Client: What surface of the target does the binder cover?

Consultant: The target is an HK97 gp10 family phage protein from Bacillaceae. The nanobody covers a helical face and a neighboring strand and loop, a surface with several acidic side chains. Every structure and outcome here, however plausible, is computed rather than measured.

Client: These are the sequences, each numbered sequentially rather than by an antibody scheme.

Target: MVKTSLEVDGMEEIRKRIIELGLKGSRIQNTAIKQGGQILADTMYKEVSVSDINHTHIRDDIVVSEVKRIKGIPHVQVGPSKETAWRAHFLEFGTIYMPPNPFMLRSVRLSKENVQAKLKSELKKGLGL

Starting nanobody: QVQLVESGGGLVQAEGSLRLSCLVSGDLLADYPAGWYRQAPGKQREFVARIFPYAPDVYADSVRGRFTISKDNSKKTLYLQMGSLQPEDTAVYYCRLNADRVYWGQGTQVTVSS

Predicted complex (target, then binder):
């Protein structure tokens, strides 16, 4: 599957305080990562500028997964759903017949500051700051 | 369980107007992109409009300038204001939501007579 992952990173002090809150901290993290993921998904939609119907299907099918934890760290996957993931693979990496158009990587780069600002804002909001 | 319920369809004369509504369960409409698709008899379902939390609204070229998508998060309702309706706008209109996966409503019929 061709997707990007977003995790809560940076702001080590804030993250430690949220972990200390237990279940309330987990809910704060989930809210933050989902909203950060949605900024990335909305950026991907814009960056899949399409000239044909196949790219339109990819663009229309971009989603943010449920939150999953890997070693206690929350993650979401952002990208085309299972139905269109194979088409997005060919667009992102290219084929012998077409060059790469790495719209997912580009979207990560373009949205980085907005995603980090949103994560910071939501974590601070959850802590009452 | 996610539920999308469309309403507001009906019969209208050419050049007329209609406003479609889609009631979205929970608080999902505030957090996730949502939109409208339509399917005329014998044709494939096609994109009409989409509203985003973090990007500008998008319209199909065939409806740009005539249709307006909007939402009211307090009423948990997505809207499609359709103006200058033509017979070729006749279709079943579907609400769609992109959350953890794609969800569809049951559809509402719009019929534009000449």
């Amino acid at each position: 599957m061709v997707k990007t992952s977003l995790e809560v990173d940076g702001m080590e002090e804030i993250r430690k305080r949220i972990i200390e809150l237990g279940l309330k901290g987990s809910r704060i993290q989930n809210t933050a990562i989902k909203q950060g993921g949605q900024i990335l998904a909305d950026t991907m939609y814009k960056e899949v500028s399409v000239s044909d119907i196949n790219h339109t299907h990819i663009r229309d099918d971009i989603v943010v997964s449920e939150v999953k934890r890997i070693k206690g760290i929350p993650h979401v996957q952002v990208g085309p759903s299972k139905e269109t993931a194979w088409r997005a693979h060919f667009l992102e990496f290219g084929t012998i017949y077409m060059p790469p158009n790495p719209f997912m990587l580009r979207s990560v780069r373009l949205s980085k500051e907005n995603v980090q600002a949103k994560l910071k804002s939501e974590l601070k909001k959850g802590l009452g700051l | 369980q996610v539920q999308l319920v469309e309403s507001g369809g009906g019969l209208v004369q050419a050049e007329g107007s209609l406003r479609l509504s889609c009631l979205v369960s929970g608080d999902l409409l505030a957090d996730y992109p949502a939109g409208w698709y339509r399917q005329a008899p014998g044709k494939q379902r096609e994109f009409v409009a989409r509203i985003f939390p973090y990007a500008p609204d998008v319209y199909a070229d065939s409806v740009r300038g005539r249709f307006t998508i909007s939402k009211d998060n307090s009423k948990k309702t997505l809207y499609l204001q359709m103006g200058s309706l033509q017979p070729e706008d006749t279709a079943v209109y579907y609400c769609r939501l992109n959350a953890d996966r794609v969800y569809w409503g049951q559809g509402t019929q719009v019929t534009v007579s000449s």

The opening round makes the replacements P33A and D100S. What do the old residues touch?

Consultant: The binder's Pro33, in CDR1, rests on target Gln38, and its Asp100, in CDR3, lies against target Glu66. The pair is superior by the score and becomes the template, the best design so far, on which later rounds build. Ala33 only grazes Gln38, while Ser100 meets target Ser65 and Glu66. Relieving repulsion between two acids probably helps, though neither replacement is isolated.

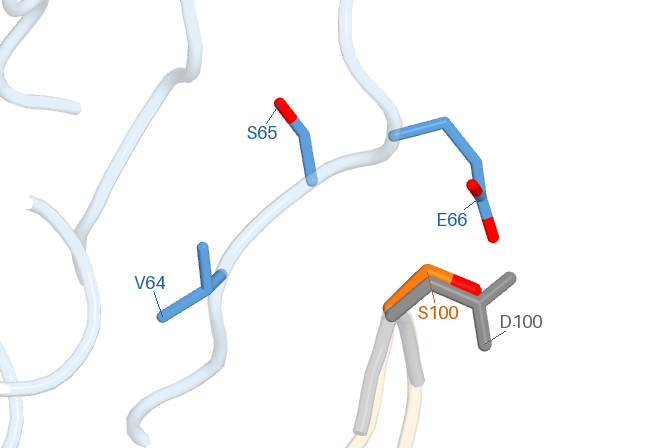
D100S beside target Val64, Ser65 and Glu66, with the old side chain gray, the new orange and target residues blue. The close-ups each come from a single predicted structure, whose polar contacts are dashed; only those that persist from model to model count as bonds in the text.

Client: What about F52I and Y54N, in CDR2?

Consultant: Binder Phe52 lies on target Asp42 and Tyr45. Binder Tyr54 contacts target Gln35, Gln38, Ile39 and Lys118, hydrogen-bonding to Gln35 and, through its backbone, to Asp42. The variant is far less likely to bind, by the model. No reliable pose emerges, perhaps because asparagine cannot cover the ring's broad footprint.

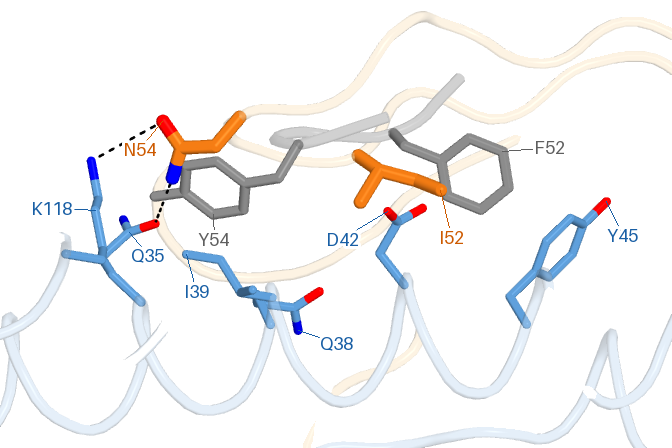
Y54N and F52I with target Gln35, Ile39, Asp42 and Tyr45.

Client: And Y54L with V58I?

Consultant: This replaces the same tyrosine and CDR2's Val58, which brushes target Tyr45. It is predicted to be severely damaging, and its placement is uncertain. Leucine is hydrophobic but may be a poor substitute for a flat ring.

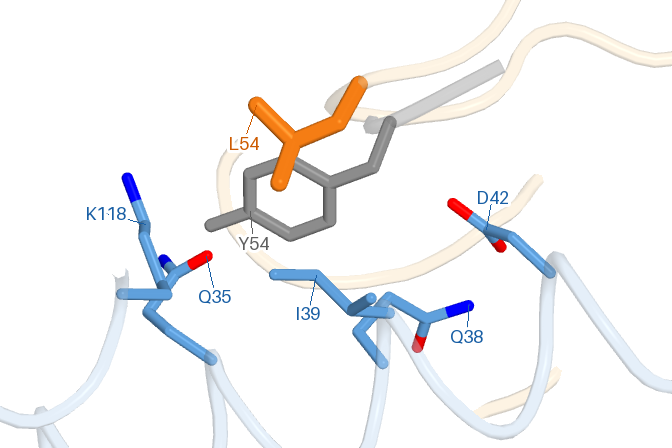
Y54L with target Gln35, Gln38, Ile39 and Lys118.

Client: How do D31K and N98G fare?

Consultant: Binder Asp31 hardly reaches target Gln38, while CDR3's Asn98 hydrogen-bonds to the target backbone at Asp60 and Ile62. The result is far inferior by the score, without a dependable pose. Glycine has no amide side chain to make those bonds, a plausible cause, though the lysine may contribute.

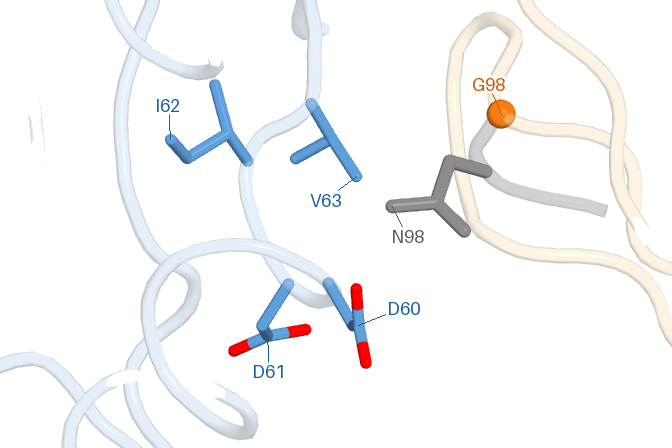
N98G beside target Asp60 through Val63.

Client: Take Y32L with S100M.

Consultant: Binder Tyr32 skims target Lys34, Gln38 and Val64, and Ser100 sits against Ser65 and Glu66. The model makes this variant less likely to bind. Leu32 grazes only Gln38, and Met100 keeps the serine's neighbors. Elsewhere, binder Tyr54 leaves Gln35 and binder Ala99 loses its backbone bond to Val64, suggesting an unfavorable shift in fit.

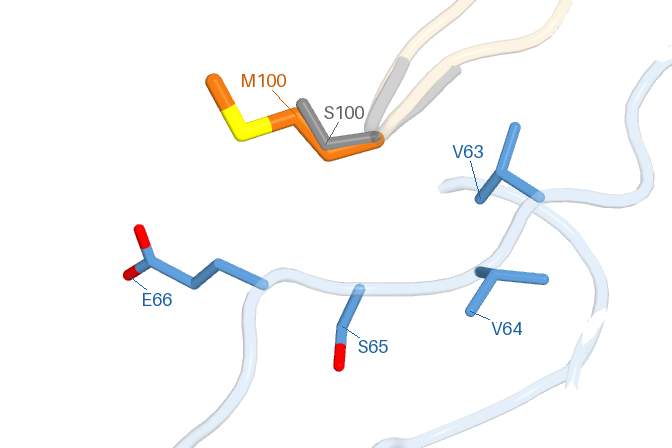
S100M beside target Val63 through Glu66.

Client: What of A55M and A99T?

Consultant: Ala55, in CDR2, is just within reach of target Asp42, and Ala99 pairs backbone to backbone with target Val64. The replacements are predicted to be tolerated, with no clear gain, so the template stays. Met55 lies on Asp42 and Lys46, Thr99 keeps the pairing, and binder Ser100 joins it. Losing Tyr54's hydrogen bond to Gln35 may offset these additions.

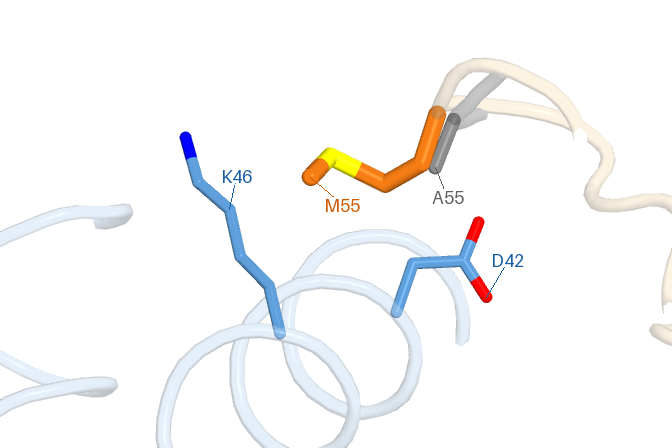
A55M with target Asp42 and Lys46.

Client: Suppose we take Y54S and V58Y.

Consultant: The binder again gives up Tyr54's helix contacts and Val58's light touch on target Tyr45. By the score, this is greatly inferior, and no pose is trustworthy. Serine offers a hydroxyl but presumably lacks the ring's reach and surface.

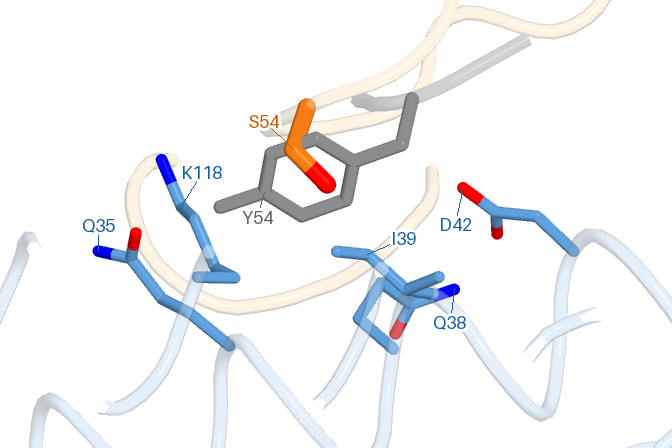
Y54S with target Gln35, Gln38, Ile39 and Lys118.

Client: And P53R with A99I?

Consultant: CDR2's Pro53 rests on target Gln38, and Ala99 pairs with target Val64. The prediction is heavily damaging, with the binding position unresolved. Losing proline's rigidity could unsettle the loop carrying Tyr54, although isoleucine might also crowd the strand.

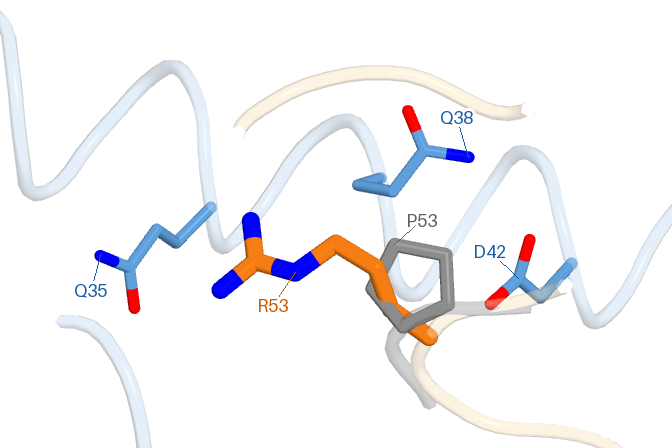
P53R with target Gln35, Gln38 and Asp42.

Client: What if P53R comes with F52Y?

Consultant: That exchanges the proline on target Gln38 and the ring on Asp42 and Tyr45. Binding is much less likely, by the model. Tyr52 keeps both neighbors, while Arg53 meets Gln35 instead of Gln38. The recurring arginine is suspect, but the added hydroxyl could matter too.

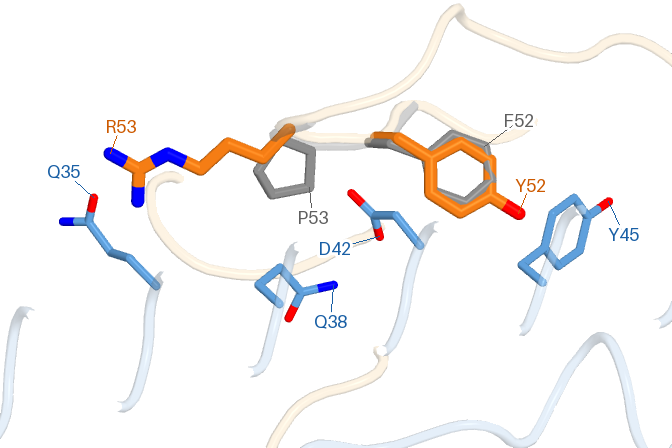
F52Y and P53R with target Gln35, Gln38, Asp42 and Tyr45.

Client: How about D31F and Y32S, in CDR1?

Consultant: Both old residues lightly touch target Gln38, and Tyr32 also skims Lys34 and Val64. This pair is predicted to be advantageous and becomes the template. Phe31 settles against target Gln35, while Ser32 just reaches Gln38. The added packing may help, as may the smaller neighbor.

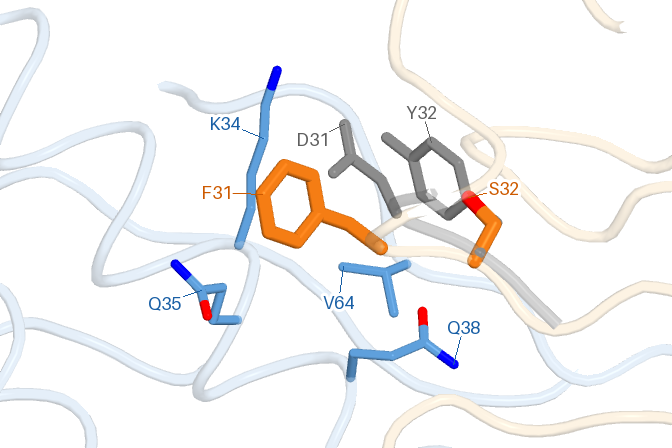
D31F and Y32S with target Lys34, Gln35, Gln38 and Val64.

Client: What do Y54R and S100T do?

Consultant: In this template, Tyr54 also packs against target Asp42. Ser100 pairs with the target's Val64 backbone, contacts Ser65 and hydrogen-bonds to Glu66. The variant scores as far inferior and has no convincing pose. Arginine may fit poorly by hydrophobic Ile39 and positive Lys118, though threonine's share is unknown.

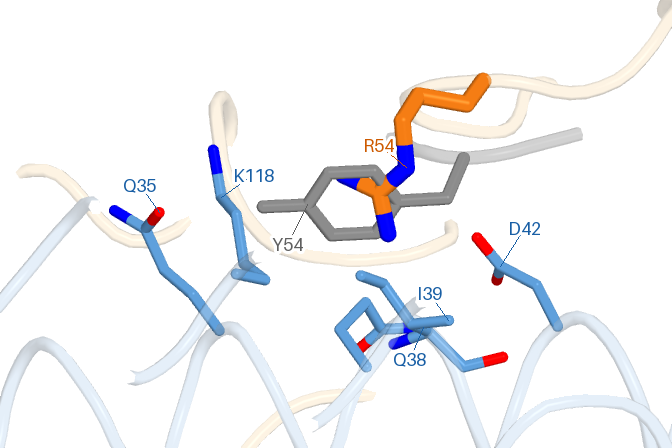
Y54R with target Gln35, Ile39, Asp42 and Lys118.

Client: Consider R50K with Y54F.

Consultant: CDR2's Arg50 lies on target Tyr45 and forms a salt bridge with Asp60, while Tyr54 holds its place on the helices. The two score about level with the template, which stays. Lys50 keeps Tyr45 but drops the bridge. Phe54 loses the Gln35 hydrogen bond and Asp42 packing, retaining the other contacts. The ring apparently matters more than its hydroxyl.

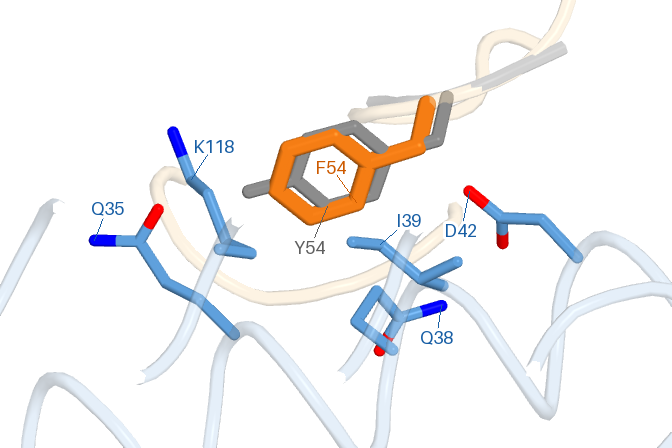
Y54F with target Gln35, Gln38, Ile39 and Lys118.

Client: And F31M with Y54L?

Consultant: Both binder rings touch target Gln35, with Tyr54 extending across to Lys118. Replacing them is predicted to be very damaging. Met31 meets target Thr31, Lys34 and Gln35, but Leu54 keeps only Ile39, and binder Arg50 loses its salt bridge. The shrunken footprint at position 54 is the likeliest explanation.

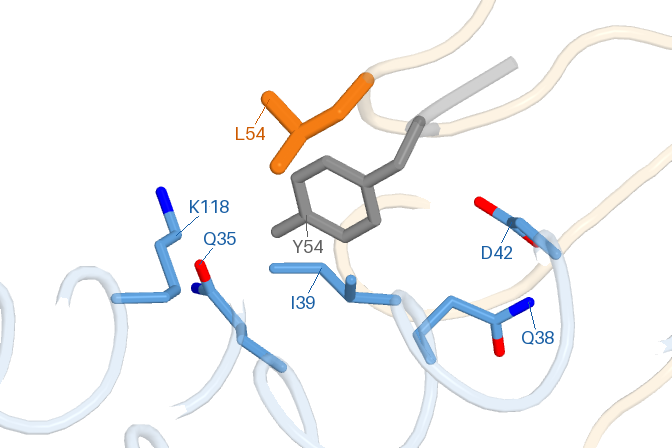
Y54L with target Gln35, Gln38, Ile39 and Asp42.

Client: Where do Y54I and R101Y lead?

Consultant: Along with Tyr54, this replaces CDR3's Arg101, which brushes target Val63. The model finds binding far less likely and cannot settle on a pose. Branched isoleucine probably cannot reproduce the ring's packing.

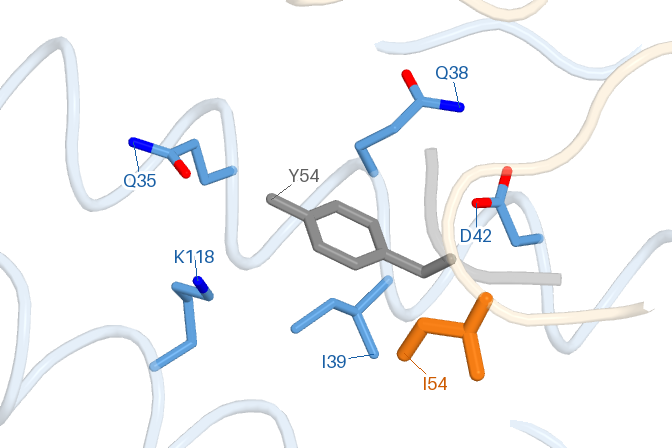
Y54I laid onto the template's pose, with target Gln35, Gln38, Ile39 and Lys118.

Client: What about S32R and N98K?

Consultant: Binder Ser32 grazes target Gln38, and Asn98 bonds to the backbone of Asp60 and Ile62. The pair is markedly inferior by the score, with no credible placement. Despite the nearby acids, lysine may be unable to mimic asparagine's short amide, and the arginine could add crowding.

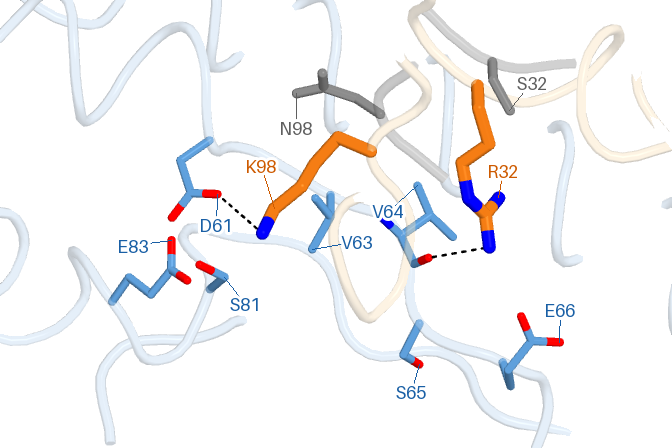
N98K and S32R with target Asp61, Val63, Val64 and Glu66.

Client: And V58M with R96Y?

Consultant: Binder Val58 skims target Tyr45, and CDR3's Arg96 rests on Asp60 and hydrogen-bonds to its backbone. This is predicted to be damaging. Met58 packs against Tyr45 and framework Tyr37 against Asp60, but Tyr96 makes only faint contact with either. Arg50's salt bridge and Tyr54's packing on Asp42 also disappear. A loosened hold on Asp60 may be responsible.

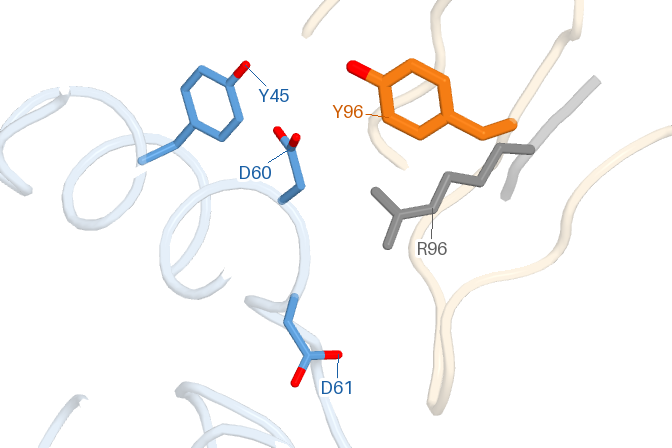
R96Y with target Tyr45, Asp60 and Asp61.

Client: How does F31K go with F52Y?

Consultant: Binder Phe31 lies on target Gln35, and Phe52 on Asp42 and Tyr45. By the model, this variant is much less likely to bind. Lys31 only brushes Gln35 and Gln38, while Tyr52 retains its neighbors. These contacts do not readily explain so large a drop.

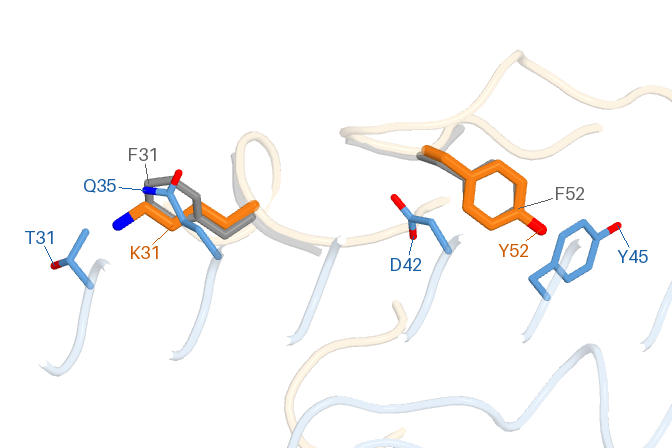
F52Y and F31K with target Thr31, Gln35, Asp42 and Tyr45.

Client: And F31S with F52A?

Consultant: The same rings leave target Gln35, Asp42 and Tyr45. The change is predicted to be tolerated, and the template stands. Ser31 grazes Gln38 and Ala52 grazes Asp42. Binder Arg50 moves its salt bridge from Asp60 to Asp42, Ala55 packs on Asp42 and Tyr37 on Asp60, while Tyr54 loses its Gln35 hydrogen bond. This rearrangement may compensate, so neither ring seems essential.

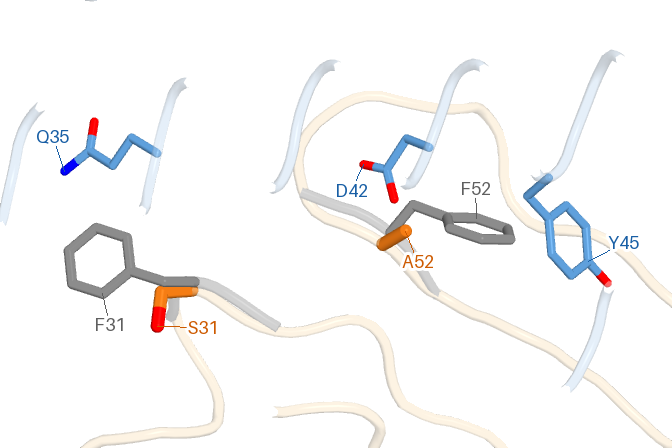
F31S and F52A with target Gln35, Asp42 and Tyr45.

Client: Which design is best overall?

Consultant: The one carrying D31F, Y32S, P33A and D100S. It is far superior to the start by the score, and its predicted interface is moderately confident.

Final nanobody: QVQLVESGGGLVQAEGSLRLSCLVSGDLLAFSAAGWYRQAPGKQREFVARIFPYAPDVYADSVRGRFTISKDNSKKTLYLQMGSLQPEDTAVYYCRLNASRVYWGQGTQVTVSS

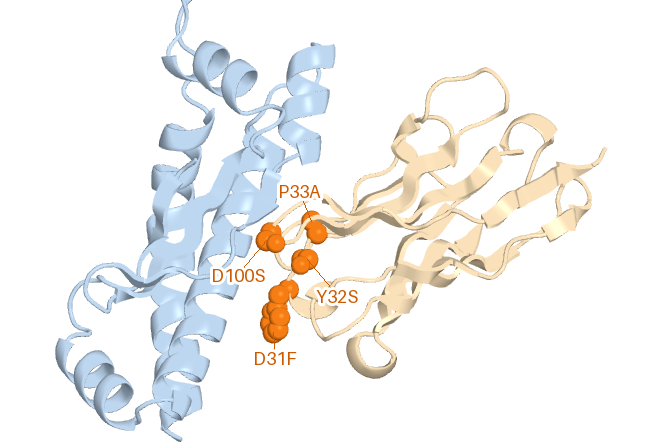
The final complex, target pale blue and binder pale orange, with side chains that differ from the start as orange spheres.

Client: So what does this target want from a binder?

Consultant: Replacements came in pairs, so single positions are judged by inference. The predictions most consistently favor tyrosine or phenylalanine at binder position 54, against target Gln35, Gln38, Ile39 and Lys118, with Pro53 beside it. Around target Asp60 and Ile62, they favor Asn98's amide and Arg96, accompanied by Tyr37 and a basic residue at 50. Along target Val64 to Glu66, they favor backbone pairing from position 99 and a small, neutral serine at 100. Phenylalanines at 31 and 52 fit, though serine and alanine there are tolerated together. The things to avoid are a nonaromatic residue at 54, replacing Asn98 or Arg96, arginine at 53, lysine at 31, tyrosine at 52 and probably an acid facing Glu66.